# Designing a minibinder against a CheW-like domain

This site posed the problem of gripping β-strands whose small nonpolar side chains lie among glycines, polar residues and acids. A helical binder had to cover the greasy patches while supplying partners for any polar groups it buried.

The target was a CheW-like domain-containing protein from Acidobacteriota, possibly a single domain of it: MKQRTDAVVTLSGGLTTQGCFFIAGGSARHTGPERVGDLLNSESGFFPFEIQSVGRAHTVLYNRHQVVMVALGGDEARGDPGYDVATRRFVSVLLSNGQRIVGAVRVYRPEGRDRLSDWARQPEPFRYFETADGMTLIVNVAHIIEVNEVTQS

The starting design was a 67-residue minibinder: SPMERVREQFKGAFEFYRRKKDLRFRNLFLQDFNVYVGNLDITKEEYKEMLKEVEEKLDEIEKEILS

This is the structural model for those sequences.
Amino acid sequence: MKQRTDAVVTLSGGLTTQGCFFIAGGSARHTGPERVGDLLNSESGFFPFEIQSVGRAHTVLYNRHQVVMVALGGDEARGDPGYDVATRRFVSVLLSNGQRIVGAVRVYRPEGRDRLSDWARQPEPFRYFETADGMTLIVNVAHIIEVNEVTQS
Amino acid sequence: SPMERVREQFKGAFEFYRRKKDLRFRNLFLQDFNVYVGNLDITKEEYKEMLKEVEEKLDEIEKEILS
């Protein structure tokens, strides 16, 4: 049985929707339930999303390549091994829709090889960001124009 | 009308905000609003009216959350 995970999805073309992902109760990749990040980083091109409308809900298939970012109320990134000790880099990110986000990324690499450039070389198409107020974002690297390291404020 | 389209466009966001009760979404929805209206050919006065309506609705929801 799949569970619903609430999210706000920002798509190319200026469209933003609110609703939920359908998340499996387990994952072959780790203990615990599948995460939205796992789903987005899978090899499938389309995923189902339930759009929550007033009084009605309906399911659409979204093309993952058209997802700019996803905002979550939860903190699924905390399940990554080494989350508490991973190097944090504070960054400013310019997205393809003109939006700029400021937050932190975690670099899961050994000391000495944990720079922002090492983060940039990682293979995952979708990456976790945390805003200053603790919101978890999942950002599509293909929609990132630039990433710059900034002073934490 | 542009005003009616903004109301319809953000109806889902307001419902989501009420259900989630997470104040961190205010800034996200304001950013979404600015992206959306940036694609519209509207006057400065129309922008101010639309922004006021969205902010008033967000304030209303936040009062419900905090009460």

Every structure and outcome here came from computer prediction, and none was measured at the bench. Each round made one or two substitutions in the working design, the best so far, and was judged against it. All substitutions were in the binder, whose first two helices met the target.

## Around target V8 and its neighbors

Round 1 combined A13R and F29L. In helix 1, A13 had hydrogen-bonded through its backbone to target Q18, while F29 in helix 2 had rested on target V8. Predicted affinity decreased sharply. R13 lay against target T16 and bonded to its backbone, but the Q18 bond was gone and L29 found no steady partner. Either loss could have been responsible.

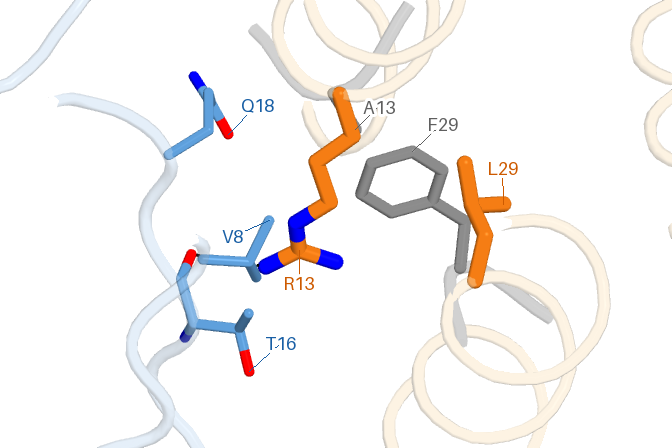
A13R and F29L near target V8, T16 and Q18, with old side chains gray, new ones orange and target residues blue. In every panel, a dashed line is a polar contact in that particular model; the text counts only contacts that most of the models share.

Round 2 made R24K in helix 2. The arginine had hydrogen-bonded to the backbone of target G73 and G134 and lain against D133, G134 and M135. The substitution was predicted to destabilize the complex severely, and no reliable pose emerged. Lysine kept the charge, so the site probably needed the flat guanidinium group, which can donate hydrogen bonds to several carbonyls at once.

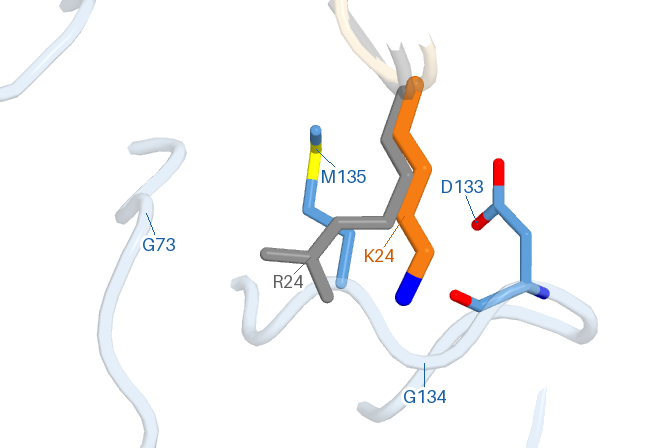
R24K, overlaid on the earlier pose, with target G73, D133, G134 and M135.

In round 3, L28V shortened a helix 2 side chain that had covered target V8 and A71. Predicted affinity decreased. V28 kept both partners and added target M135, and binder F25 reached A71, so lost contacts did not explain the result. Valine's lower helix propensity may have contributed.

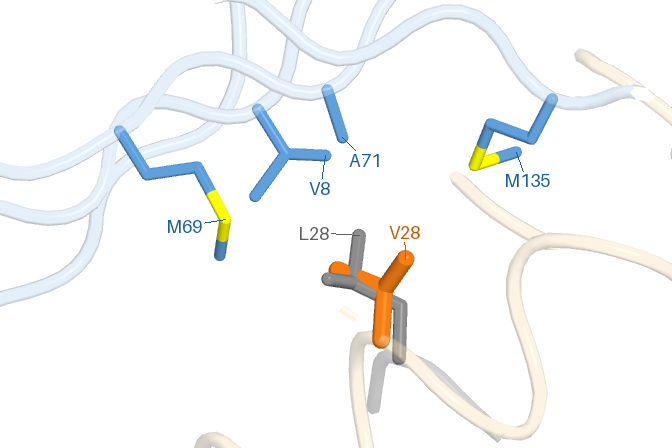
L28V beside target V8, M69, A71 and M135.

Round 4, F16G, removed the helix 1 ring that had spread over target D6, A7, V8 and Q18. Predicted affinity fell steeply, and the binder's placement became uncertain. Glycine presumably left this patch uncovered and loosened the helix as well.

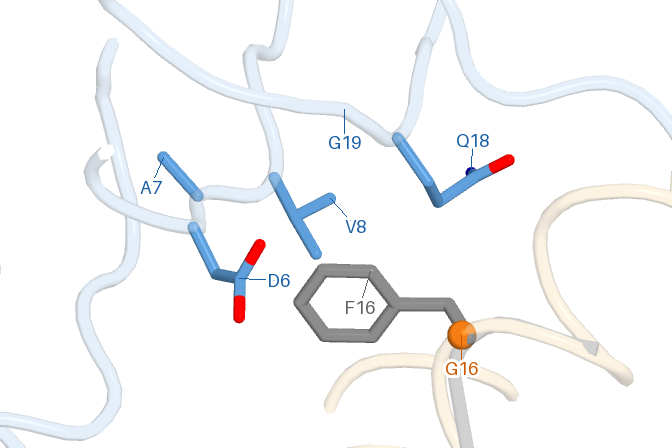
F16G on the earlier pose, facing target D6, A7, V8, Q18 and G19.

Round 5 paired Y17A in helix 1 with N39R in helix 2. Neither original residue had touched the target consistently. The pair was predicted to destabilize the complex greatly, leaving no trustworthy pose. Interface contacts offered no explanation, though Y17 may have supported the binder's own fold.

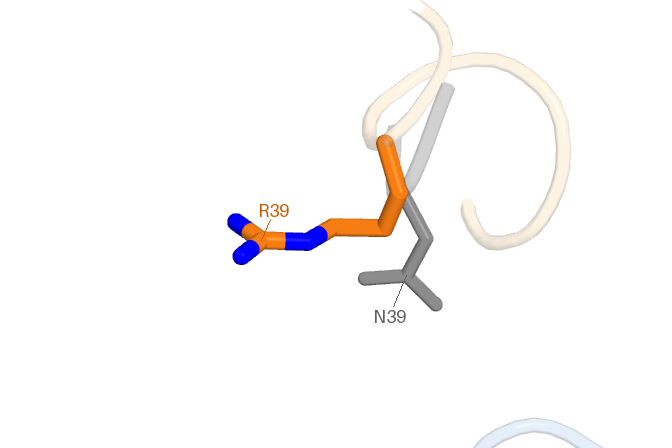
N39R on the earlier pose, with no target residue close enough to draw.

## The patch around target D6

Round 6, F16Y, added a hydroxyl to the ring lying on target D6, A7, V8 and Q18. A large decrease in predicted affinity followed, and the binding geometry was unresolved. The hydroxyl may have lacked room or a hydrogen-bond partner.

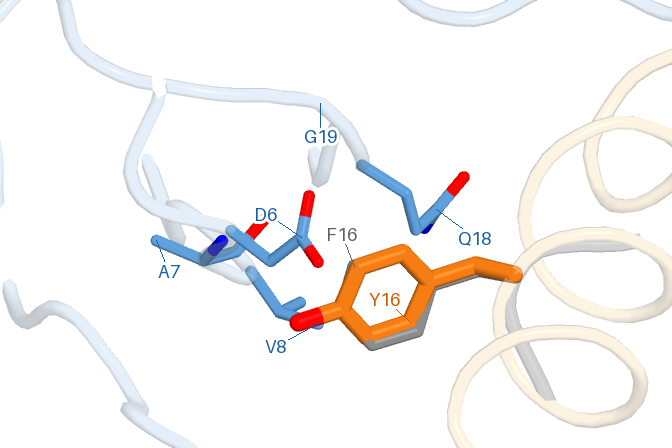
F16Y on the earlier pose, near target D6, A7, V8, Q18 and G19.

Round 7 joined F16W, at that same patch, with L28V, where leucine had met target V8 and A71. Together they were predicted to destabilize the complex badly, and no convincing pose was found. The indole may have been too bulky, but L28V had already been unfavorable alone, so tryptophan's share was unclear.

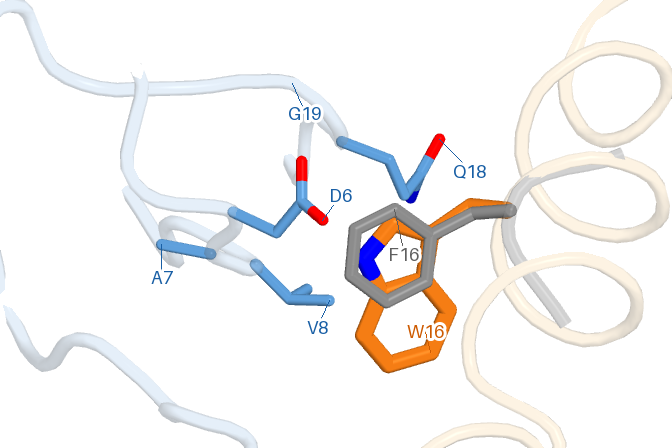
F16W on the earlier pose, against target D6, A7, V8, Q18 and G19.

Round 8 made R19L in helix 1, where arginine had formed a salt bridge with target D6. Predicted affinity dropped sharply, with no dependable placement of the binder. Leucine cannot pair with a carboxylate, which suggested that the charge pair helped hold this helix in place.

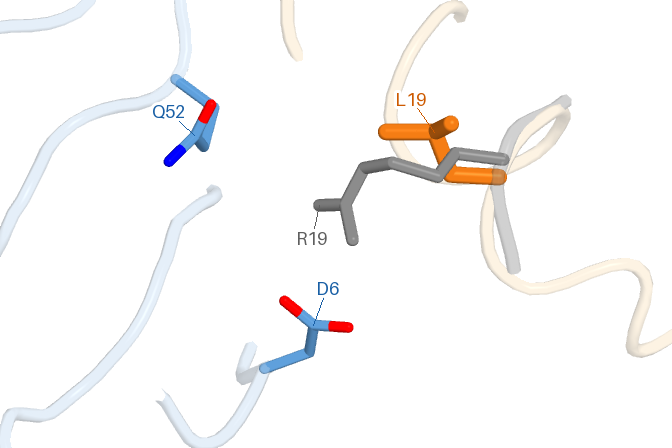
R19L on the earlier pose, beside target D6 and Q52.

## Helix 2 and its flanks

Round 9 introduced F25Y at a helix 2 ring that had contacted target V8, G73 and M135. Predicted affinity increased, and this variant became the working design. Y25 kept V8 and M135 but left G73. Binder F29 gained target Q18, while F16 lost target A7. No new hydrogen bond appeared, so the benefit may have come from a small reseating of the helices.

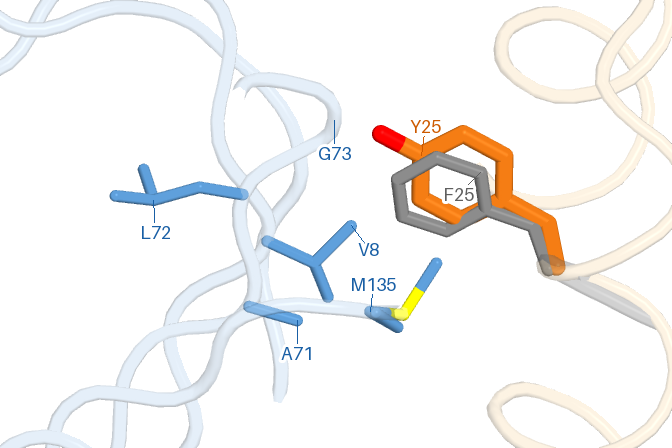
F25Y among target V8, A71, L72, G73 and M135.

Round 10 combined K11V and L28W. K11 in helix 1 had by then been leaning on target V54, and L28 on V8 and A71. The complex was predicted to be strongly destabilized, and its pose was in doubt. Tryptophan may have crowded the leucine's space, although the effect of K11V could not be separated.

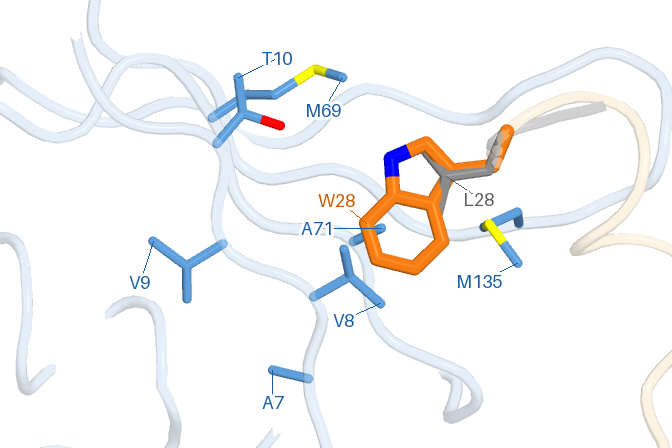
L28W on the earlier pose, near target V8, M69, A71 and M135.

Round 11 made A13V and Y25F. The backbone of A13 had bonded to target Q18, and Y25 had sat on V8 and M135. Predicted affinity decreased. V13 retained the bond, and F25 added target A71 and G73. Binder F16 regained A7 and F29 lost Q18, undoing the shifts of round 9. Reverting the tyrosine could have accounted for the decline, leaving valine's effect unknown.

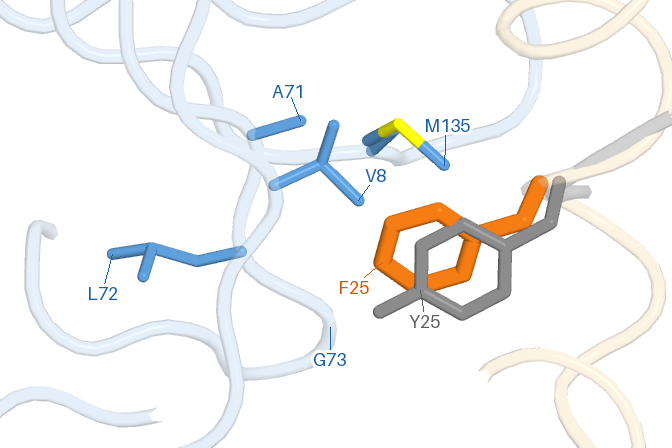
Y25F with target V8, A71, L72, G73 and M135.

In round 12, G38K placed a long, charged side chain at a helix 2 position that had no regular target contact. It was predicted to destabilize the complex substantially. K38 only grazed target G98, and binder F29 slipped off Q18. The lysine may have nudged the helix, but these small shifts hardly explained so large an effect.

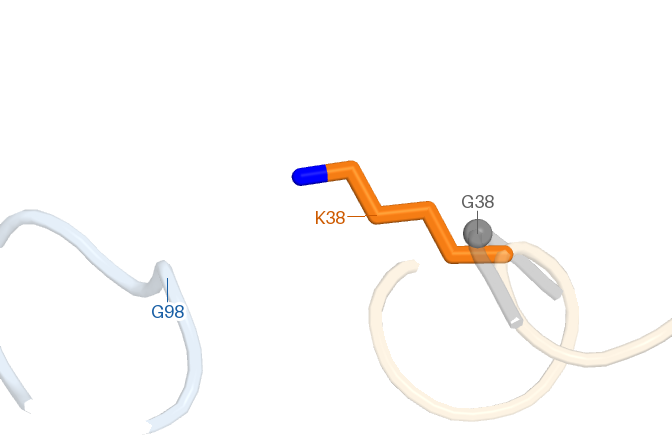
G38K next to target G98.

Round 13 paired D32A and N39R in helix 2. D32 had lain on target T16, and N39 had lacked a steady partner. The pair was predicted to stabilize the complex, and both were carried forward. A32 still met T16, while R39 reached target G13 and G14. Removing a carboxylate from the interface may have lowered the cost of shedding water, and arginine extended the covered surface, but neither could be credited alone. The result also made Y17A the likelier culprit in round 5.

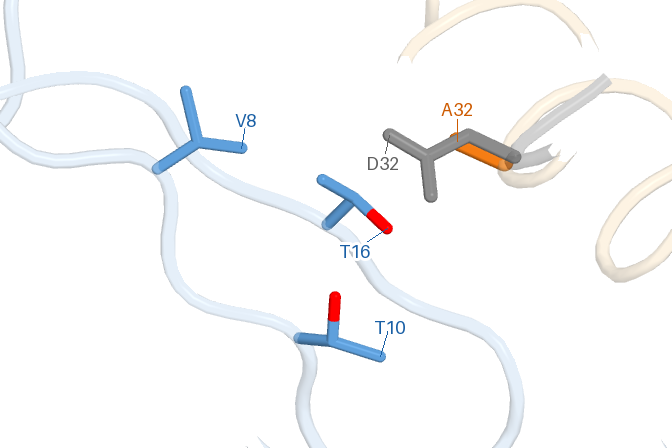
D32A near target V8, T10 and T16.

## Target Q18 and the D6 edge

Round 14 tested F16I, with the ring now touching target D6, V8, Q18 and Q52. Predicted affinity decreased greatly, and no pose could be trusted. Isoleucine kept the nonpolar character, so the phenyl ring's flat shape and reach probably mattered.

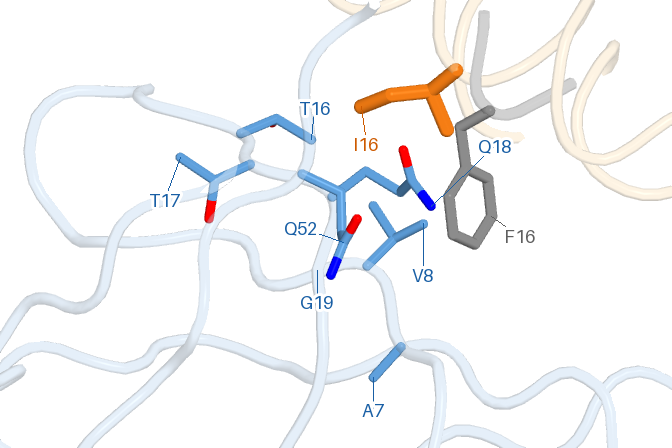
F16I facing target V8, T16, Q18 and Q52.

Round 15 made A13D, at the alanine whose backbone bonded to target Q18. The result was a steep fall in predicted affinity. D13 formed its own hydrogen bond to Q18, but the backbone bond disappeared, as did the contacts of binder F16, F29 and A32 with target Q52, Q18 and T16, respectively. A larger, charged group here seemed to disturb the seating of both helices.

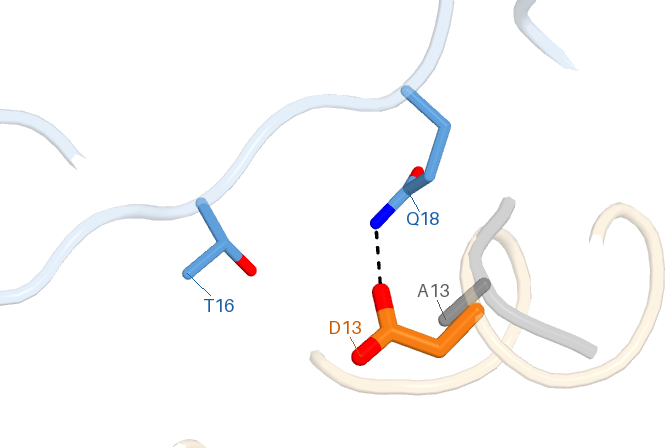
A13D beside target T16 and Q18.

Round 16 combined F16K and Q31L. F16 had covered target D6, V8, Q18 and Q52, whereas Q31 in helix 2 had only brushed Q99. They were predicted to destabilize the complex severely, with no credible pose. Earlier results at position 16 pointed to the missing ring, though Q31L was never tested alone.

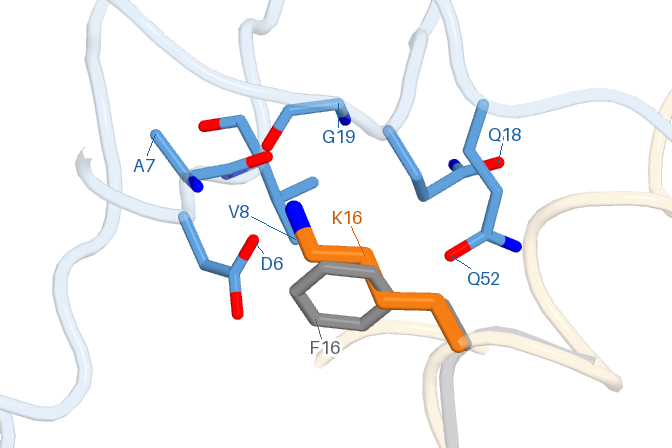
F16K on the earlier pose, near target D6, V8, Q18 and Q52.

Round 17 made K20V and L28V. K20 in helix 1 had lain against target D6 and formed a salt bridge with it, and L28 had covered V8 and A71. Predicted affinity decreased sharply. V20 touched target G73 instead, and V28 moved to L137. Binder R24 traded its G73 bond for a salt bridge with D75, A13 lost its Q18 bond, and F16 exchanged Q52 for A7 and L72. The binder appeared to have slid, plausibly through both the lost charge pair and the shortened side chain at position 28.

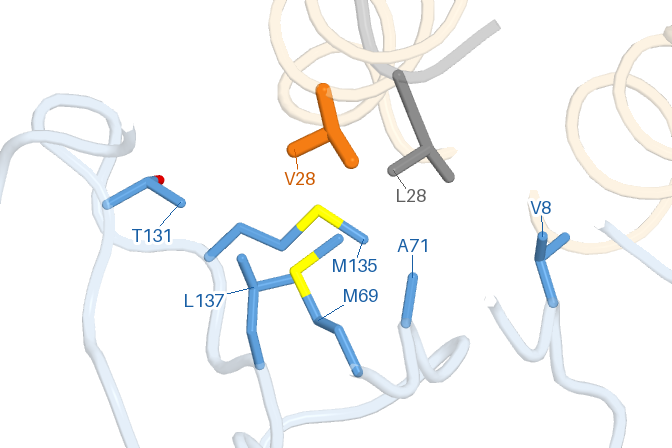
L28V with target V8, A71, M135 and L137.

## Along the strand from target G13 to Q18

Round 18, R39Y, replaced the arginine lying over target G13 and G14. Predicted affinity increased, and the tyrosine entered the working design. Y39 covered the same glycines, binder Y36 gained target L15, and binder Q9 hydrogen-bonded to the backbone of target T16. Glycines leave their peptide planes exposed, which probably suited a flat, rigid ring.

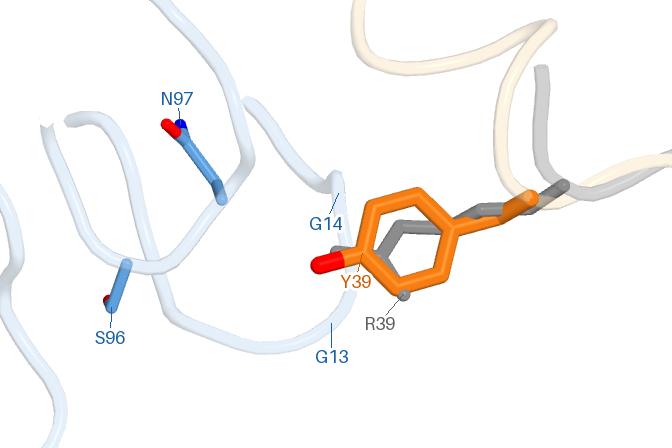
R39Y near target G13, G14, S96 and N97.

Round 19 combined Y25L and F29I. Both rings had rested on target V8, with Y25 also on M135 and F29 on Q18. The pair was predicted to destabilize the complex greatly, and the pose was left uncertain. The smaller aliphatic side chains probably covered V8 less well, though their separate effects were unknown.

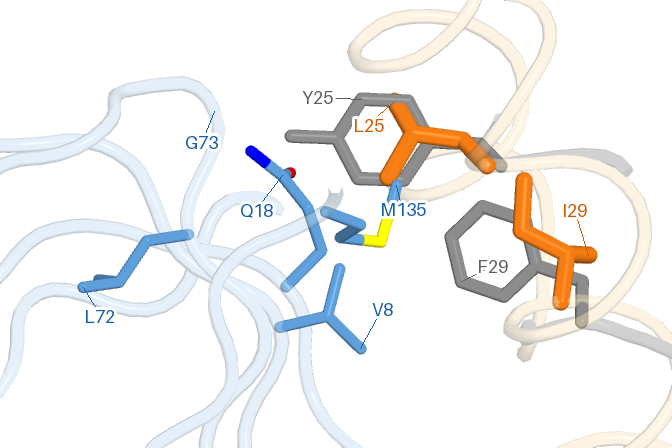
Y25L and F29I on the earlier pose, around target V8, Q18 and M135.

## What the site asked of a binder

The best design came from round 18 and carried F25Y, D32A and N39Y. Its predicted affinity was far above that of the start, and its interface was modelled with confidence.

Final sequence: SPMERVREQFKGAFEFYRRKKDLRYRNLFLQAFNVYVGYLDITKEEYKEMLKEVEEKLDEIEKEILS

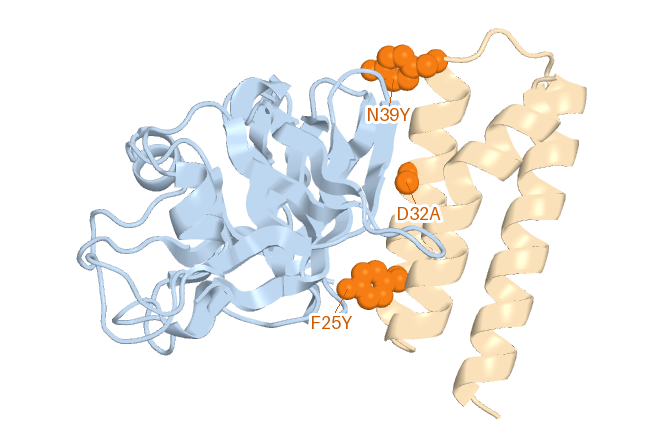
The final complex, with the target pale blue, the binder pale orange and side chains that differ from the start as orange spheres.

The predictions favored a closely fitted nonpolar cluster of binder F16, Y25, L28 and F29 around target V8. Position 16 accepted none of the replacements tried, tyrosine outperformed phenylalanine at 25, and leucine outperformed valine at 28. Around this cluster they favored arginine at 24 for the backbone of target G73 and G134, and positive charges at 19 and probably 20 for target D6. Along the neighboring strand they favored a small residue at 13 by target Q18, alanine at 32 over T16 (tested only in a pair), and tyrosine at 39 over G13 and G14.

They argued against aspartate at 13, lysine at 24 or 38, and, less certainly, removing the rings at 17 and 29. Additional contacts were not enough by themselves, as the computed gains came with the central cluster and its polar anchors still in place.